The target is an archaeal HIT domain-containing protein.

Target sequence: MNCIFCKIVKKEIPAKIIFETEKSLAFMDAFPLAKGHSLVVTKTHYEKVQDISKEDNADLFETVRRTISKVDKITDATLLAVHNGKQSGQEVPHVHVHLIPRSSEDSAGPVHSMFPNPPQLSDKDIQTIYEKLKES

Starting nanobody, numbered sequentially along the chain: EVQLQASGGGLVQAGGSLRLSCAASRSLFELFFFGWYRQAPGKQRELVASITIGGRARYPDSVKGRFAISRDNAENTVYLQMNSLKPEDTAVYYCNTALTAALDFWGQGTQVTVSS

Folding the sequences together gives this model.
Amino acid sequence: MNCIFCKIVKKEIPAKIIFETEKSLAFMDAFPLAKGHSLVVTKTHYEKVQDISKEDNADLFETVRRTISKVDKITDATLLAVHNGKQSGQEVPHVHVHLIPRSSEDSAGPVHSMFPNPPQLSDKDIQTIYEKLKES
Amino acid sequence: EVQLQASGGGLVQAGGSLRLSCAASRSLFELFFFGWYRQAPGKQRELVASITIGGRARYPDSVKGRFAISRDNAENTVYLQMNSLKPEDTAVYYCNTALTAALDFWGQGTQVTVSS
Repeated sequence: MNCIFCKIVKKEIPAKIIFETEKSLAFMDAFPLAKGHSLVVTKTHYEKVQDISKEDNADLFETVRRTISKVDKITDATLLAVHNGKQSGQEVPHVHVHLIPRSSEDSAGPVHSMFPNPPQLSDKDIQTIYEKLKES
Repeated sequence: EVQLQASGGGLVQAGGSLRLSCAASRSLFELFFFGWYRQAPGKQRELVASITIGGRARYPDSVKGRFAISRDNAENTVYLQMNSLKPEDTAVYYCNTALTAALDFWGQGTQVTVSS
């Protein structure tokens, strides 16, 4: 597998490791968006969040919870983001959770500022979408 | 080992343009990030452009709209197009690639001098 996160997990490439659990690894981002920007990855290669086993998913978010305690030493707030799928911005097809320290001075906005043209939906549109989302 | 060779610097008048190149000594098709940094005398080295393997570019406000980074993965080369140059852009420019926060490679710098 030619995945950089898999190579980091296997220790084939050195990284600045922050925290490690049985199923997950936390390390510093190489091109950080903010001071202290970190990643938490699954040790097993999963491309999308819905593919993670129940056990590995529980470990992943426990590792996220524990790693945020360390990241919050940089600022008092952390943006958590997961790009789930290529169209969402996932460039490495291996589940990774971004932990991005935020400050009032960083000039970055919340998730709402990423979407300048939200959809205008009728009640009929909402009902149709709702029914589709509830299908198995 | 990876070696990076930056070139294309020189003397240019304010308002002018330069294109910097950074060639890798090896095939680096799977390197995820390249960055261009600059360092003026007495100042810390600062990032002026970065690009991911997917082509997502980032710039600080000081150069946004004037600088453009691009990559040619077939030629293992990264470019920095610098337009509307100002005297404050005068610096030694370096290219860098990082695989992780613990493992990066730097090229030799190339001098850019912008006269007023």

All the structures and binding outcomes here come from computation, and none has been measured.

Q: The nanobody's N96 only grazes target F31, while its T100 rests against target I8, P14 and A15 and hydrogen-bonds to the P14 backbone. What do N96->F and T100->S do in CDR3?

A: The design ranks better and becomes the current lead. F96 settles against target F31, and S100 keeps the hydrogen bond and the A15 contact, though the nanobody's R56 loses a hydrogen bond to the target's G89 backbone. Ring-to-ring packing may help, but the two substitutions share the credit.

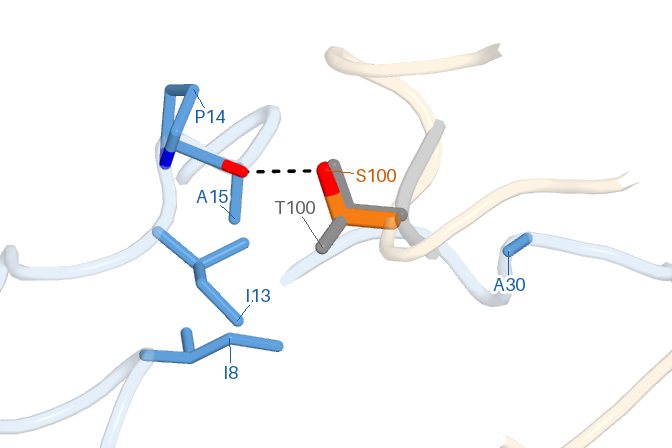
T100->S near target I8, P14 and A15, with the old side chain gray, the new one orange and the target's residues blue. Throughout, dashed lines are the polar contacts of just the one model drawn; the text follows the consensus of the predictions, so the two can differ.

Q: F96 now lies against target F31. What happens with F96->L?

A: This ranks far worse, with no reliable placement on the target. Leucine is still hydrophobic, so the flat aromatic face may be what counts.

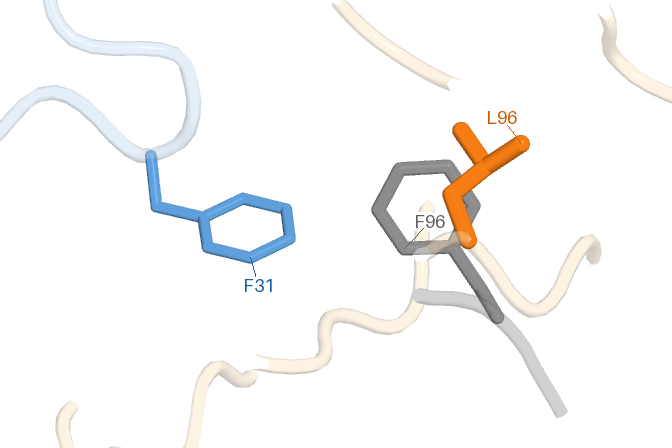
F96->L beside target F31.

Q: In CDR2, I53 brushes target E91. How does I53->R fare?

A: It ranks far worse, and the binding mode becomes uncertain. Arginine could in principle pair with glutamate, but a nearby opposite charge does not guarantee a salt bridge.

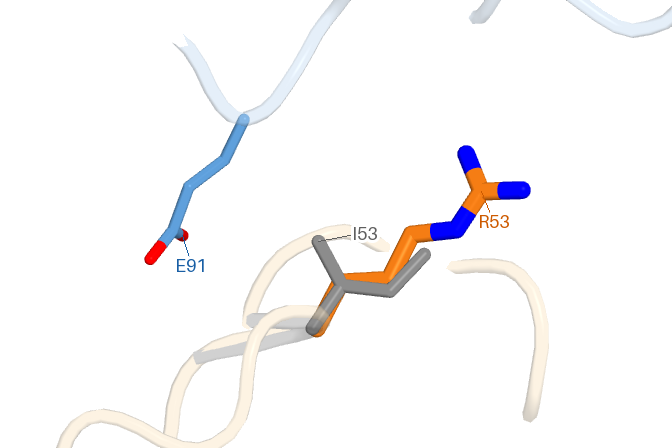
I53->R near target E91, overlaid on the earlier pose.

Q: S100 touches target A15 and hydrogen-bonds to the target's P14 backbone. What about S100->Y?

A: The ranking is far worse, and no dependable pose emerges. Tyrosine is probably too bulky for a spot so close to the target's backbone.

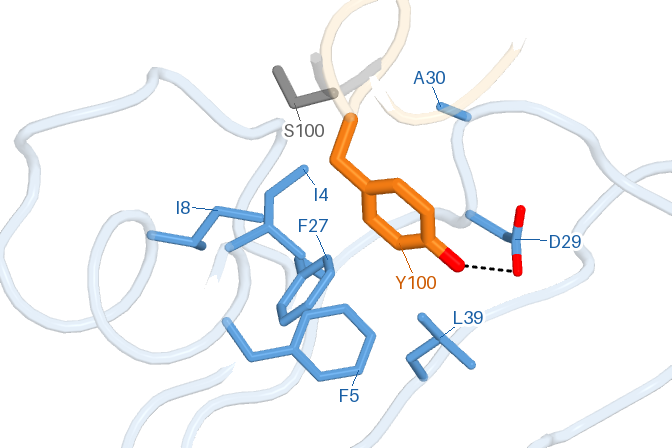
S100->Y among target I4, F5, I8, F27, D29, A30 and L39.

Q: R56, in CDR2, makes only glancing contact with target E91 in the current lead. What follows from R56->Y?

A: This design ranks better and takes over as the current lead. Y56 touches E91 just as lightly, so the contacts do not explain the gain.

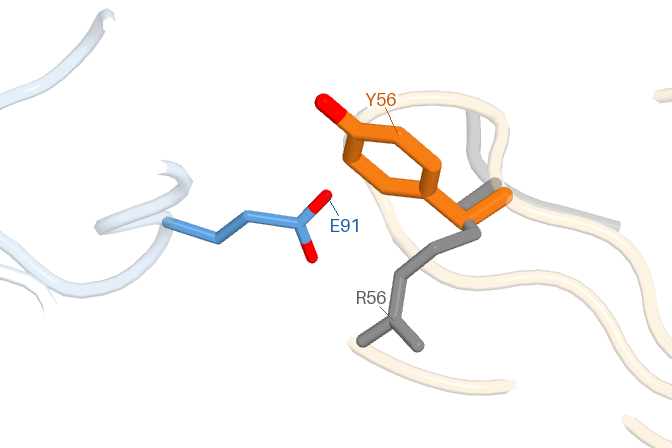
R56->Y next to target E91.

Q: In CDR3, A101 sits against target K16 and M28, and L103 against target P14. How do A101->E and L103->I fare together?

A: The pair ranks far worse and leaves the nanobody without a convincing position. Glutamate may crowd a site suited to alanine, or isoleucine's branching may disturb the loop.

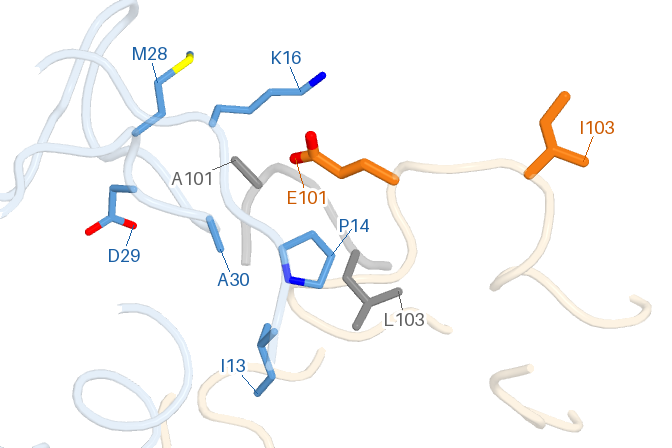
A101->E and L103->I near target P14, K16 and M28, overlaid on the earlier pose.

Q: F33 in CDR1 contacts target F31, and G55 in CDR2 skims target E91. What comes of F33->I with G55->S?

A: A far worse ranking results, with the docking left in doubt. Losing an aromatic partner for target F31 could be responsible, as could losing glycine's flexibility.

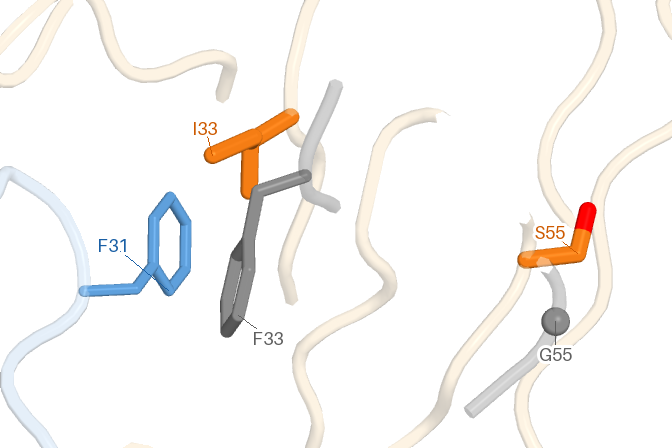
The F33->I and G55->S design, seen near target F31.

Q: What if F33, still against target F31, is changed alone, as F33->T?

A: The design ranks far worse and cannot be placed with confidence. A small polar side chain is probably a poor stand-in for ring-to-ring contact.

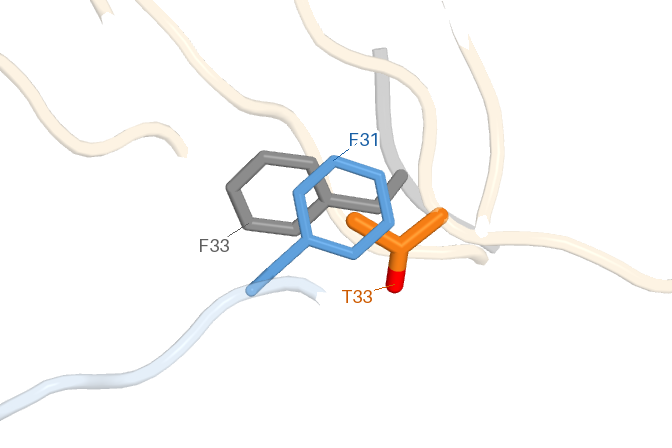
F33->T beside target F31.

Q: S100 holds the target's P14 backbone and touches A15, while A102 nestles against target P14, A15 and K16. What do S100->N and A102->V bring?

A: Together they rank far worse. The pose moves, N100 has no lasting contact, and V102 reaches only P14. The nanobody's L99 trades target I4 for P14, and contacts with target E91 and V92 are lost. Both new residues are larger, which may push the loop off its seat.

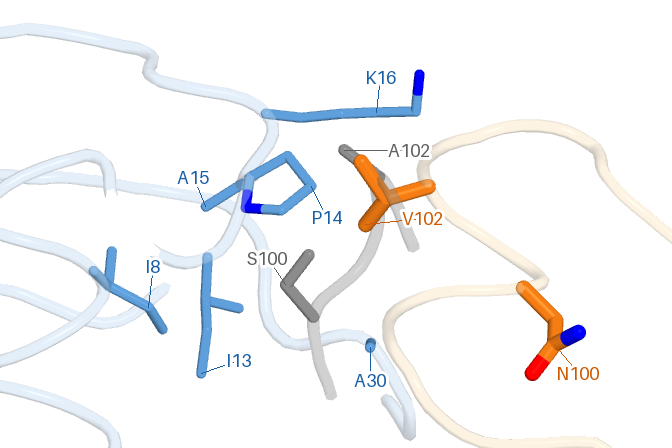
A102->V and S100->N around target P14, A15 and K16.

Q: F33 remains a partner of target F31. How does F33->P turn out?

A: It ranks far worse. P33 still meets target F31, but the nanobody shifts, gaining contacts at target N2 and the E91 backbone while losing packing at I4, E91 and V92. Proline lacks the aromatic ring and may also reshape CDR1.

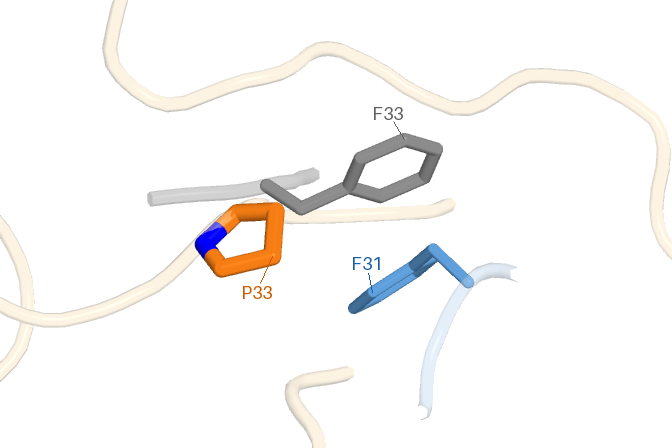
P33 replacing the nanobody's F33, near target F31.

Q: G54 hydrogen-bonds through its backbone to target E91, and L99 leans on target I4 and I13. What is the effect of G54->S with L99->Y?

A: The ranking is about the same, so the current lead stays. S54 adds a hydrogen bond and packing with E91, and Y99 keeps both isoleucine contacts, while the nanobody's F32 loses target V92. Both substitutions seem tolerated, though their effects could cancel.

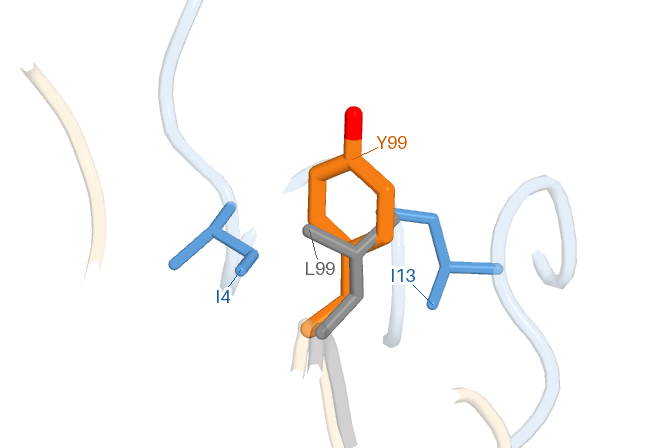
L99->Y beside target I4 and I13.

Q: F96 touches target F31, and L99 covers target I4 and I13. What happens with F96->W and L99->G?

A: This design ranks far worse, with no trustworthy pose. Tryptophan may be too large, or glycine may strip away hydrophobic contact and loosen CDR3.

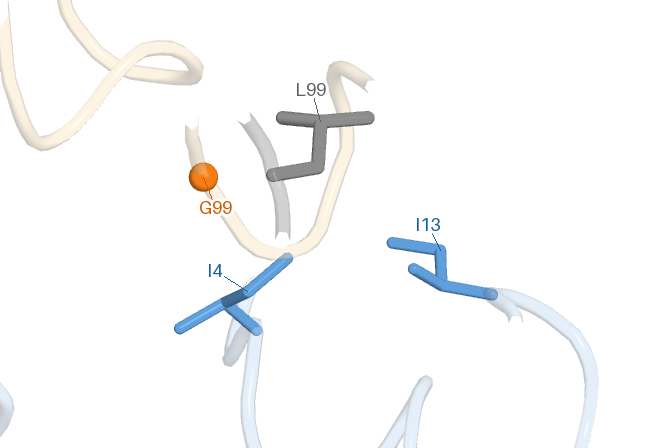
L99->G near target I4 and I13, overlaid on the earlier pose.

Q: A101 lies against target K16 and M28. How does A101->Y do?

A: Its ranking is far worse, and the model settles on no clear arrangement. Together with the earlier glutamate design, this suggests there is little room here.

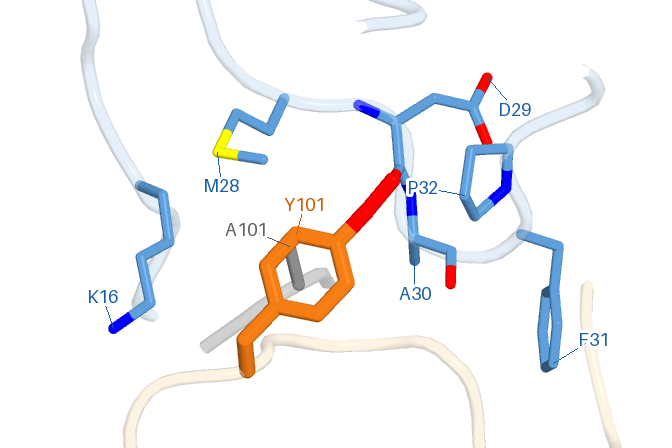
A101->Y near target K16, M28 and D29 through P32.

Q: F33 meets target F31, and S100 meets target A15 and the P14 backbone. What do F33->G and S100->T do?

A: They rank worse. G33 hardly reaches target F31, T100 makes no stable contact, and packing at target M28, E91 and V92 falls away. The missing ring is a plausible cause, though the contacts do not explain why the drop is milder than in other designs lacking F33.

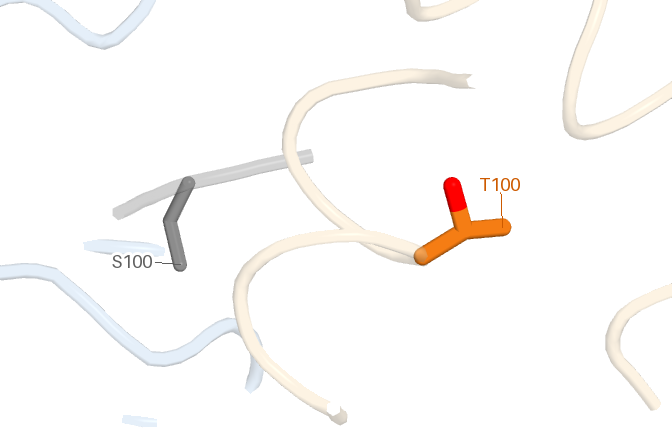
S100->T, with the earlier nanobody overlaid on the new pose.

Q: In CDR1, F32 rests on target I4 and V92. What is the result of F32->L?

A: The design ranks better and is the new current lead. L32 has no persistent target contact, and the nanobody's L99 leaves target I4, but its I53 gains a backbone hydrogen bond to target E91. The smaller side chain may let CDR2 seat more favorably.

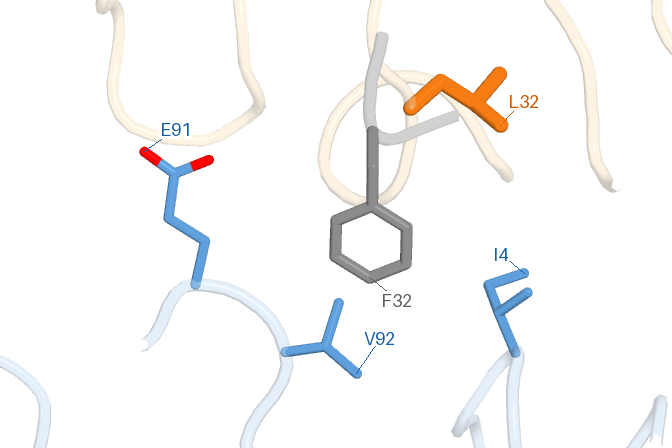
F32->L near target I4, E91 and V92.

Q: With L32 next door, F33 still contacts target F31. How does F33->T fare in this setting?

A: It ranks far worse again. T33 does touch target F31, and the nanobody's L28 and L31 pick up contacts among target I4, K7 and I13. However, I53 lets go of target E91, and S100 loses its hydrogen bond to target P14. The ring at 33 may help keep the other loops aligned.

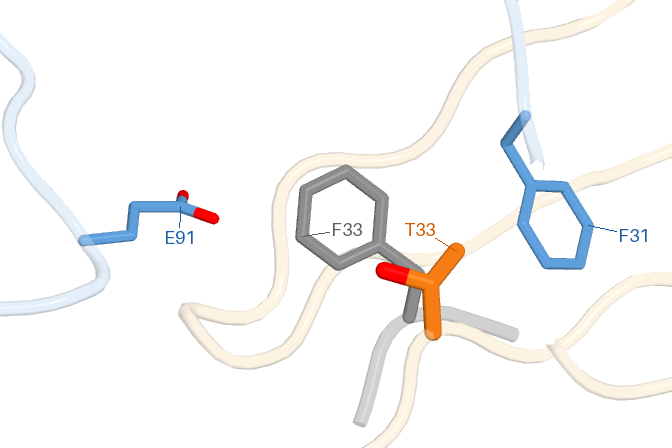
F33->T with target F31 and E91.

Q: In CDR1, S27 has no regular target contact, and F34 only just reaches target F31. What about S27->G with F34->R?

A: The combination ranks far worse, and its placement is unresolved. The old contacts say little about why, though arginine at 34 could disrupt the nanobody's own hydrophobic packing.

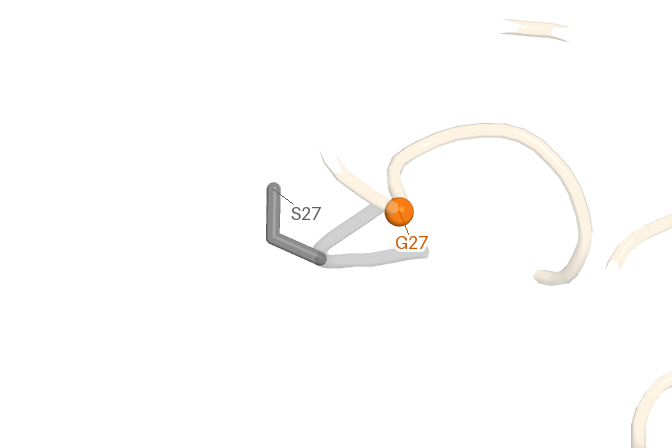
S27->G, with the variant overlaid on the earlier pose.

Q: S100 still touches target A15 and bonds to the P14 backbone. What does S100->Y do now that Y56 and L32 are present?

A: Once more it ranks far worse, with no credible pose. The site appears just as cramped as before.

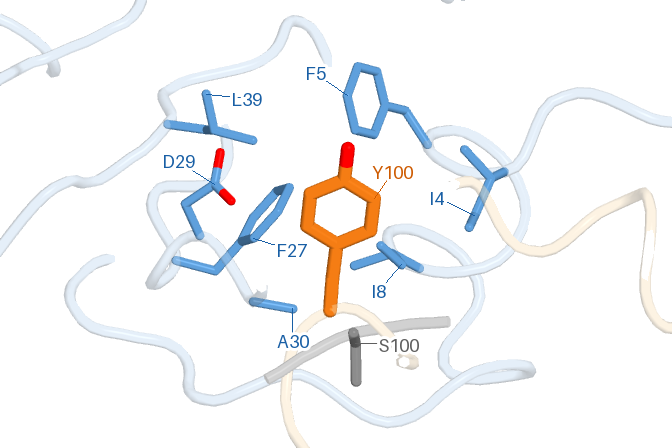
S100->Y surrounded by target I4, F5, I8, F27, D29, A30 and L39.

The best design overall carries F32->L, R56->Y, N96->F and T100->S. It ranks far better than the start, and its interface is predicted with confidence.

Final sequence: EVQLQASGGGLVQAGGSLRLSCAASRSLFELLFFGWYRQAPGKQRELVASITIGGYARYPDSVKGRFAISRDNAENTVYLQMNSLKPEDTAVYYCFTALSAALDFWGQGTQVTVSS

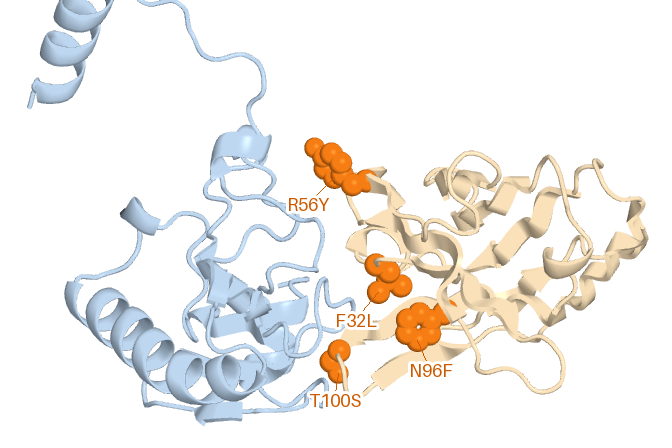
The final complex, with the target pale blue, the nanobody pale orange and the side chains that differ from the start as orange spheres.

The predictions favor surrounding target F31 with the nanobody's F33, F96 and A98, with phenylalanine preferred at both 33 and 96. Along target P14, A15 and K16, they favor small CDR3 residues: S100 to hydrogen-bond to the backbone, then A101, which also reaches target M28, and A102. On either side, the hydrophobic L99 and L103 cover target I13 and P14, and position 99 appears to accept tyrosine too.

Target E91 is held by hydrogen bonds from the nanobody's T52 and the backbone of I53 and G54, while R58 lies against target L33. Leucine at 32 and tyrosine at 56 are favored despite little direct contact. The predictions argue against replacing either phenylalanine at 33 or 96, adding bulk at 100 to 102, or placing arginine at 53 just because a glutamate is near.